The starting design was a nanobody (VHH) modelled against a fungal IgE-binding protein, with its three CDR loops resting on the target's strands and neighboring loops.

Target sequence: MKLNTLTTLLASTALTQAQYFTLMSIRSASPIHYGQITASGQRLYINRNTASYCPEQVGDACPAGNTTTFAGGSDSLSMGVIVPGGQQVYIDPVCGAVGYTQAHSAAMPQGAIVGGWNVSLGDPYGYLSRDRGLVACPAADGEGGYQVFGQVEGLVLSEECLRFTAFGINATGPGAWQYT

Starting design: EVQLLESGGGLVQAGDSLRLSCAASGRTSSIEAMGWFRQAPGKEREFVAAIIFIGGRTYYADSVKGRFTISRDNAKNTVYLQMNSLKPEDTAIYYCAATEAVNLLSIDKTEGYDYWGQGTQVTVSS

Backbone model:
Amino acid sequence: MKLNTLTTLLASTALTQAQYFTLMSIRSASPIHYGQITASGQRLYINRNTASYCPEQVGDACPAGNTTTFAGGSDSLSMGVIVPGGQQVYIDPVCGAVGYTQAHSAAMPQGAIVGGWNVSLGDPYGYLSRDRGLVACPAADGEGGYQVFGQVEGLVLSEECLRFTAFGINATGPGAWQYT
Amino acid sequence: EVQLLESGGGLVQAGDSLRLSCAASGRTSSIEAMGWFRQAPGKEREFVAAIIFIGGRTYYADSVKGRFTISRDNAKNTVYLQMNSLKPEDTAIYYCAATEAVNLLSIDKTEGYDYWGQGTQVTVSS
């Protein structure tokens, strides 16, 4: 039945929305207060610069690439990118690290957690929420900043880790072609 | 550490008003939200109201909307619950709670809060 799939595809476009936002950590009296949440090395950080890539052939049509943006959050969460196929946010089910897929790839750890995100956008700010909350731990790689984790069952967090409130701030568009 | 102390409870008649206070001490600069819960005899502790410190956004249980108002005094690290038009059904121990990190999925749930007071009794006679 060659035409019933076409009918289904035509009916779905009205439910799509592309609201982009940045994330800022709120934890008063801490090193991460008012810190931006940024993408680097397929992980999310606070107090670390955004890493992004713009193909030569796209050139000046790329966003600046120095700001990390997100989209979705009505269960699944994506990076705010232009690259075809997007970049899916996930949580590693063993260690709790929050990451995102590479461009042109759906690869992620077995059992990766992609759902459970809730975004309540507002003016001037909203909230990104998830069951059991978000935690920032000093980055172990010696590059500075704090790495962002979700809480998974059985995970024992270092005393140096900080729970934080994730504020969502509306953005006018995607921050990069792709994050790296 | 954060410590919370409730006051202002008592015995009143239906239709009366009461104002509960919750004073926070200790590491109060780390608090991002505070709320009120209540527990009637034989029932589970239930959400009443909450206020998020940044922006001042408030949340209320449906059973108290329009009658109760949560507010904050920044200078004294104190949160208030103004309870108007009290009913016998409002009889409960009222607990103050605080959290250092806000999660909207749990703003109205006990697991959303890190610190708790000892509670203050409110009794509304008919």

All structures and outcomes here were predicted by a model and remain unverified by experiment. Residues are numbered sequentially along each chain, not by an antibody scheme.

In CDR1, Glu32 hydrogen-bonded to target Ser28. CDR2 lay against target Ile26, Tyr125, Tyr127 and Phe167. CDR3 ran along target residues 127–130 and 163–165 and formed salt bridges with target Arg27 and Arg163. Each trial made substitutions in the best binder so far, the incumbent, and was compared with it.

Trial 1 introduced Leu104Arg + Asp114Thr in CDR3. Leu104 had packed against target Tyr127, its backbone bonding to target Ser129, while Asp114 had paired with target Arg163. The calculation strongly disfavored the variant. No reliable pose emerged, but placing a charge at a nonpolar contact and removing a salt bridge could both have been costly.

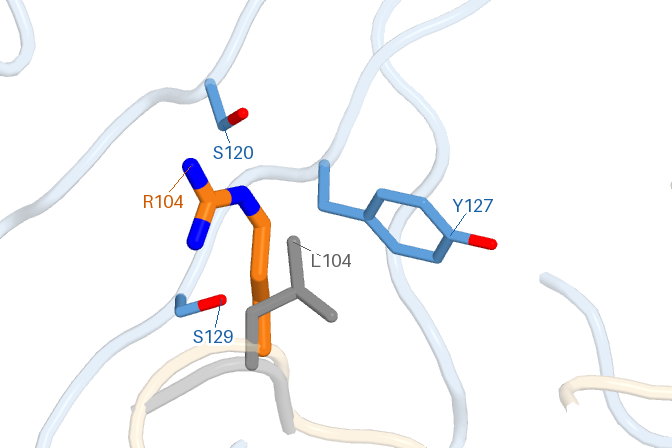
Leu104Arg, overlaid on the earlier pose near target Ser120, Tyr127 and Ser129, with the old side chain gray, the new one orange and target residues blue. In every panel, a dashed line is a polar contact in that particular model; the description keeps to bonds found in a majority of the models.

Trial 2 tested Arg57Tyr + Glu100Gln. Arg57 in CDR2 had bonded to the backbone of target Tyr125 and leaned on target Tyr127; Glu100 in CDR3 had paired with target Arg27. Binding was predicted to be greatly impaired. The placement was too uncertain to interpret, although neutral glutamine could not have preserved the salt bridge.

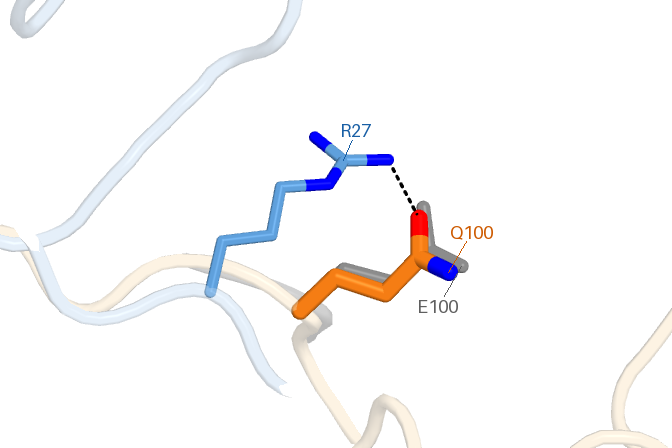
Glu100Gln beside target Arg27.

Trial 3, Ile54Asn + Glu100Asp, shortened that same acidic residue and replaced a CDR2 isoleucine nestled against target Ile26, Tyr125 and Phe167. It was heavily disfavored by the calculation. Asp100 kept the salt bridge, whereas Asn54 packed only against Phe167, suggesting that a polar amide suited this hydrophobic patch poorly.

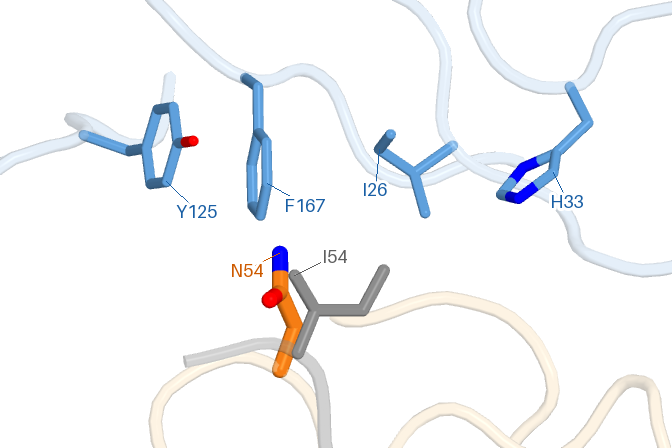
Ile54Asn among target Ile26, His33, Tyr125 and Phe167.

In trial 4, Ile52Leu + Arg57Val altered CDR2 residues that had both rested on target Tyr127. The pair was predicted to impair binding. Leu52 retained its contact, but Val57 made no lasting one, probably lacking arginine's reach and hydrogen-bond donors.

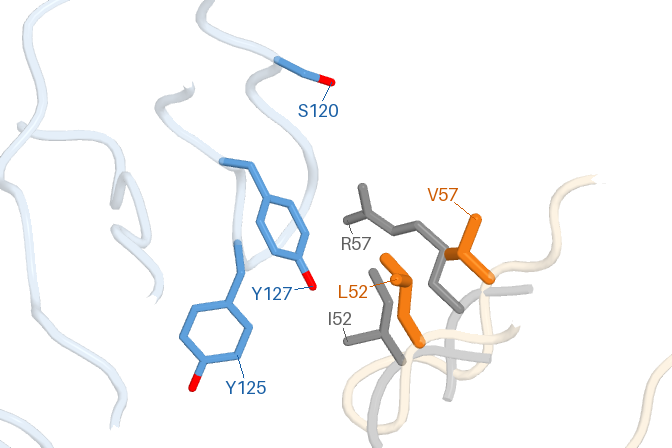
Arg57Val and Ile52Leu near target Ser120, Tyr125 and Tyr127.

Trial 5 made Thr99Pro + Ala101Leu in CDR3, where Thr99 had grazed target Arg163 and Ala101 had sat against target Arg163 and Phe164. The calculation strongly disfavored this combination and could not place it reliably. Leucine may have crowded the site, or proline may have distorted the loop.

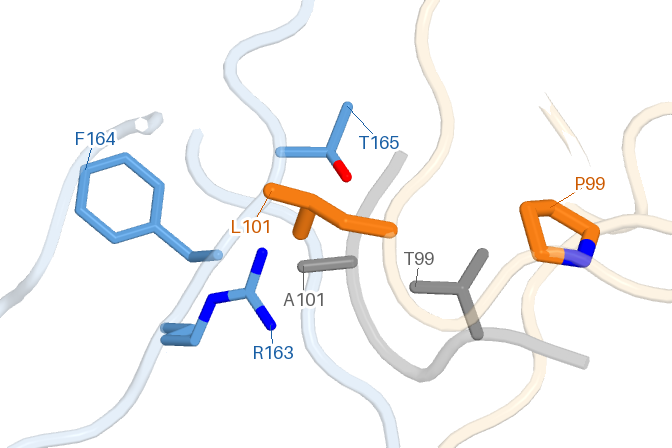
Ala101Leu and Thr99Pro near target Arg163, Phe164 and Thr165.

Trial 6 combined Ser30Val + Leu105Ser. Ser30 in CDR1 had brushed target Ser28, and Leu105 in CDR3 had lain against target Asn118, Ser129 and Arg130. The variant was predicted to improve binding and became the incumbent. Val30 lightly touched target Ser28 and Ala29, while Ser105 packed against target Asp131 and bonded to its backbone. Elsewhere, binder Glu32, Ile54 and Arg57 gained contacts, though Glu100 lost its packing on target Arg27. A small hydroxyl side chain plausibly suited the polar surface better than leucine, but neither substitution was isolated.

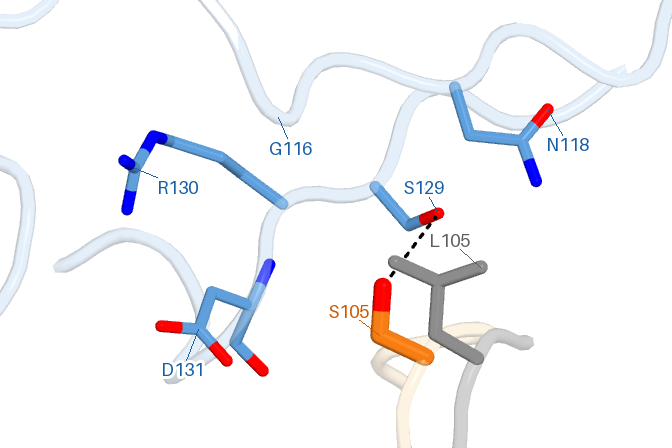
Leu105Ser near target Asn118, Ser129, Arg130 and Asp131.

Trial 7 applied Leu104Pro + Ser106Asp in CDR3. Leu104 had packed against target Tyr127, and Ser106 had no stable partner. The calculation favored the pair, and both were carried forward. Pro104 packed against target Tyr127 and Ser129, Asp106 remained unengaged, and binder Asn103 and Ser105 lost their bonds to target Asp131. Proline may have stiffened the loop while keeping a nonpolar contact, although an indirect contribution from Asp106 could not be excluded.

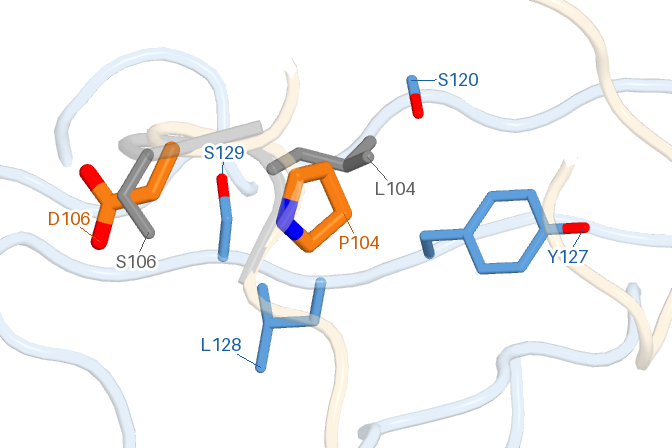
Leu104Pro and Ser106Asp near target Tyr127, Leu128 and Ser129.

Trial 8, Val30Ser + Pro104Leu, restored starting residues in place of the valine near target Ser28 and Ala29 and the proline on target Tyr127 and Ser129. A large impairment of binding was predicted. Ser30 only skimmed Ser28, and Leu104 packed on Tyr127 alone. These modest differences hardly explained the size of the effect, which may have reflected loop conformation.

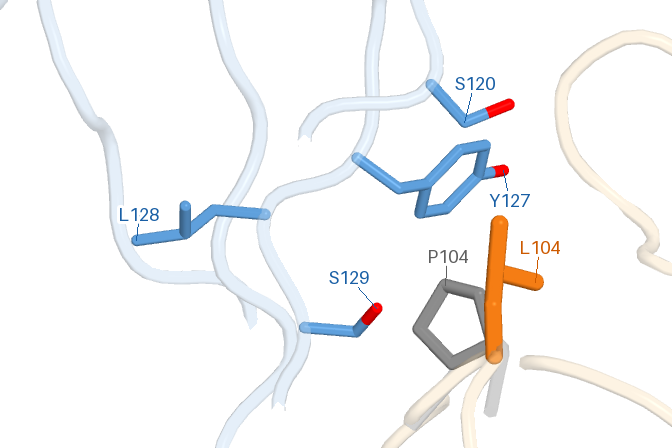
Pro104Leu near target Ser120, Tyr127, Leu128 and Ser129.

Trial 9 tested Val30Leu + Ile52Leu, at positions that had grazed target Ser28 and Ala29 and packed on target Tyr127, respectively. The calculation disfavored it. Leu30 packed against Ser28, Leu52 stayed on Tyr127, and CDR3 gained contacts, but binder Glu32 and Arg57 lost their bonds to the target backbone at Ser28 and Tyr125. The altered side-chain shapes may have displaced these neighbors.

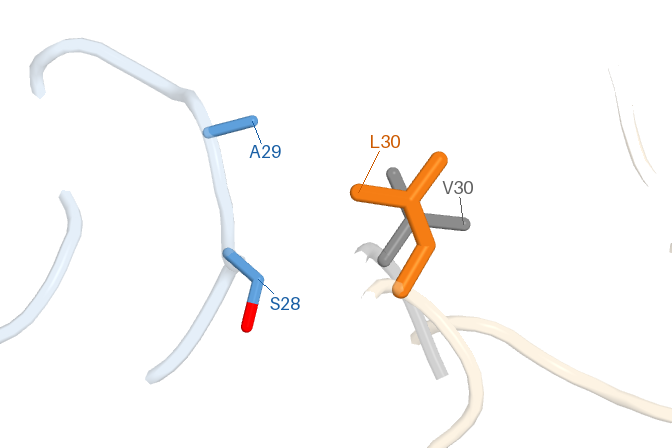
Val30Leu beside target Ser28 and Ala29.

Trial 10 introduced Ile54Arg + Tyr59Pro in CDR2. Ile54 had packed on target Ile26 and Phe167, its backbone bonding to target Tyr127; Tyr59 had marginally contacted target Ser120 and Tyr127. Binding was predicted to be impaired. Arg54 lost the Phe167 contact, Pro59 had no steady partner, and CDR1's hydrogen bonds to target Ser28 disappeared. A charge on the hydrophobic patch or a proline-distorted strand could have been responsible.

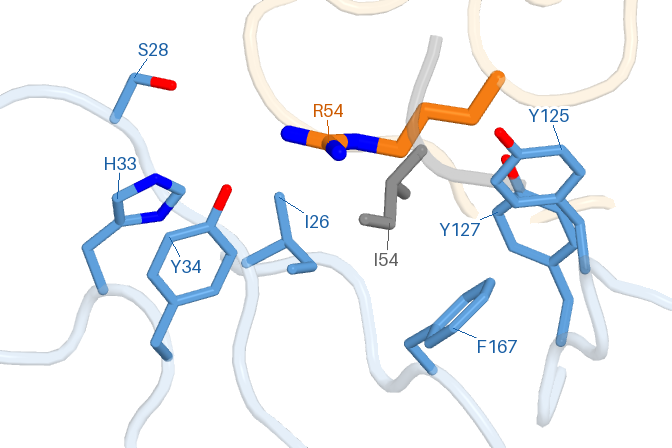
Ile54Arg among target Ile26, His33, Tyr125, Tyr127 and Phe167.

In trial 11, Glu32His + Ile54Trp replaced that isoleucine and the glutamate that had packed on target Ile26 and bonded to the side chain and backbone of target Ser28. The variant was disfavored by the calculation. His32 kept only the side-chain bond. Trp54 packed on target Tyr125 and Phe167 but left Ile26, and binder Arg57 lost its bonds to the target backbone, perhaps because the bulky ring shifted CDR2.

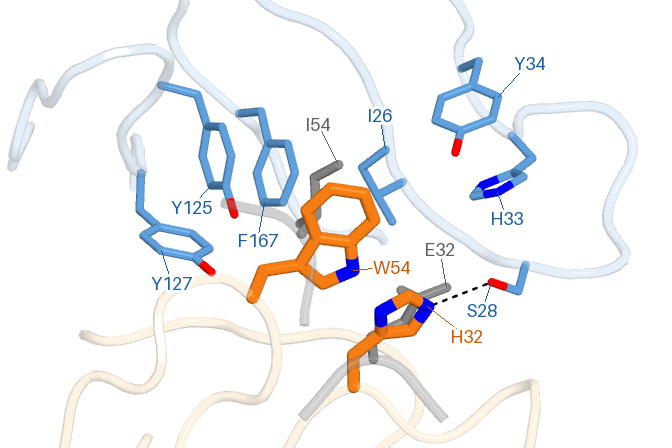
Ile54Trp and Glu32His near target Ile26, Ser28, Tyr125 and Phe167.

Trial 12 combined Arg57Ala + Ala101Ile. Arg57 had bonded to target Ser120 and Tyr125 and rested on target Tyr127, while Ala101 had packed against target Arg163 and Phe164. The pair was predicted to impair binding severely and yielded no dependable pose. Alanine could not supply arginine's hydrogen bonds, and isoleucine, like leucine earlier, may have been too large at position 101.

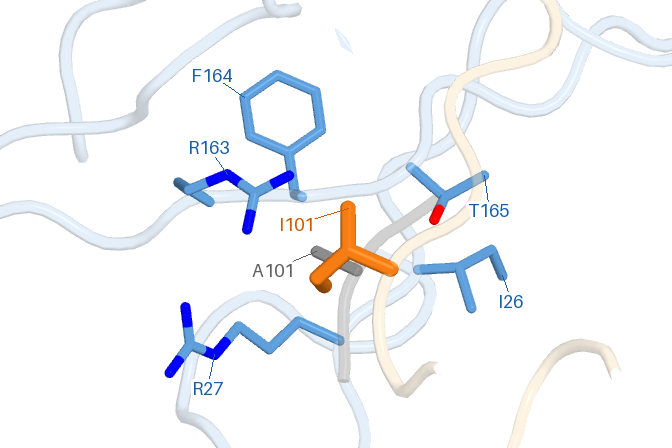
Ala101Ile near target Arg27, Arg163, Phe164 and Thr165.

Trial 13 made Arg27Pro + Asp114Gln. The binder's own Arg27, in CDR1, had no stable target contact, whereas Asp114 had paired with target Arg163. The calculation strongly disfavored the change. Pro27 was likewise unengaged, Gln114 merely brushed Arg163, and binder Asp106 approached the like-charged target Asp131. Loss of the salt bridge was a likely cause, though proline may also have reshaped CDR1.

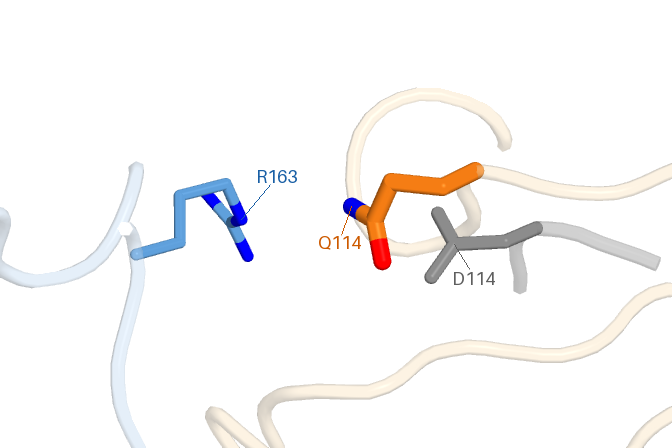
Asp114Gln beside target Arg163.

Trial 14, Arg57Leu + Asp114Glu, replaced the arginine bonded to target Ser120 and Tyr125 and lengthened the partner of target Arg163. Predicted binding was greatly impaired. Glu114 preserved the salt bridge, but Leu57 lost contact, and the binder's hold on target Ile26 and Ser28 loosened. Target Asp131 gained a salt bridge with binder Lys109 but also lay near binder Asp106. The missing arginine seemed the likelier cause.

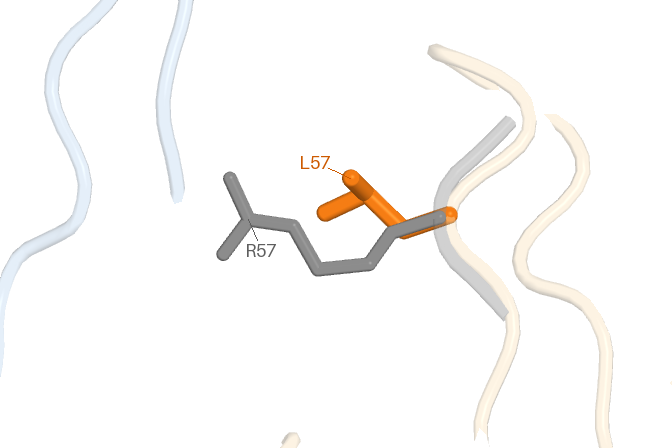
Arg57Leu, with the old binder overlaid on the new pose and no target residue near enough to be drawn.

Trial 15 tested the reversions Val30Ser + Ser105Leu. Val30 had lightly touched target Ser28 and Ala29, and Ser105 had by then hydrogen-bonded to target Ser129. The variant was heavily disfavored by the calculation. Ser30 grazed only Ser28, and Leu105 traded the bond for packing on target Asn118, Ser129 and Arg130. This fitted a preference for serine on that polar surface, but Val30Ser, shared with trial 8, could also have accounted for the result.

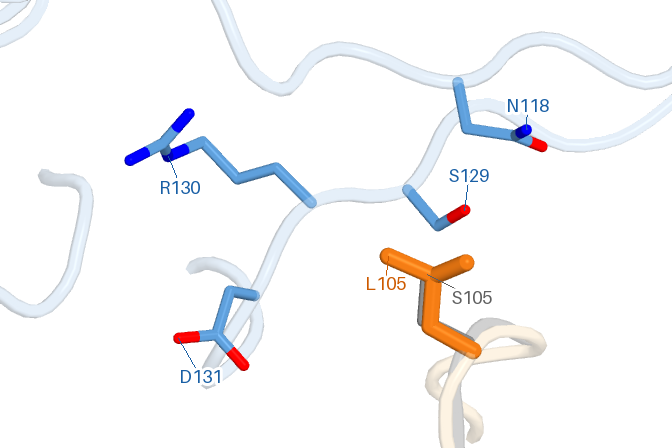
Ser105Leu near target Asn118, Ser129, Arg130 and Asp131.

Trial 16 introduced Gly56Asp + Arg57Lys in CDR2, where Gly56 had skimmed target Tyr127 and Arg57 had engaged target Ser120, Tyr125 and Tyr127. It was predicted to impair binding. Asp56 found no steady partner, and Lys57 only brushed target Leu121. Positive charge alone apparently could not replace the flat, hydrogen-bonding guanidinium group, although losing the flexible glycine may have contributed.

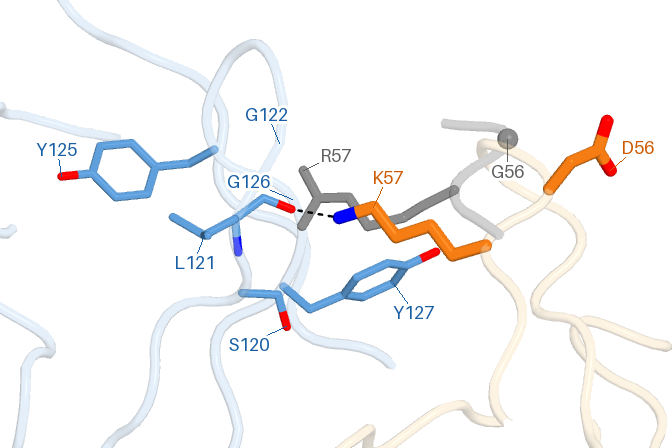
Arg57Lys and Gly56Asp near target Ser120, Leu121, Tyr125 and Tyr127.

The best design overall came from trial 7 and carried Ser30Val + Leu104Pro + Leu105Ser + Ser106Asp. The calculation strongly favored it over the starting design and modelled its interface with confidence.

Final design: EVQLLESGGGLVQAGDSLRLSCAASGRTSVIEAMGWFRQAPGKEREFVAAIIFIGGRTYYADSVKGRFTISRDNAKNTVYLQMNSLKPEDTAIYYCAATEAVNPSDIDKTEGYDYWGQGTQVTVSS

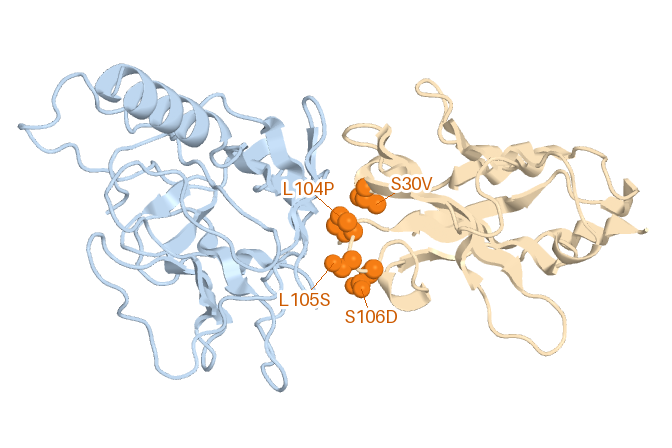
The final complex, with the target pale blue, the binder pale orange and side chains that differ from the start as orange spheres.

Because substitutions came in pairs, preferences at single positions remained inferences. In CDR2, the predictions favored isoleucine at 54 spanning target Ile26 and Phe167, isoleucine at 52 on target Tyr127, and arginine at 57 bonding to target Ser120 and Tyr125. In CDR1, they favored valine at 30 and glutamate at 32 near target Ser28. In CDR3, they favored acidic residues at 100 and 114 opposite target Arg27 and Arg163, a small alanine at 101 against target Arg163 and Phe164, and proline at 104 followed by serine at 105 along target Tyr127 and Ser129. Binder Val102 and Asn103, never varied, bonded to target Thr165 and Arg130. The predictions argued against replacing binder Arg57, even with lysine, putting polar, charged or bulky residues at 54, enlarging Ala101, or neutralizing either salt-bridging acid.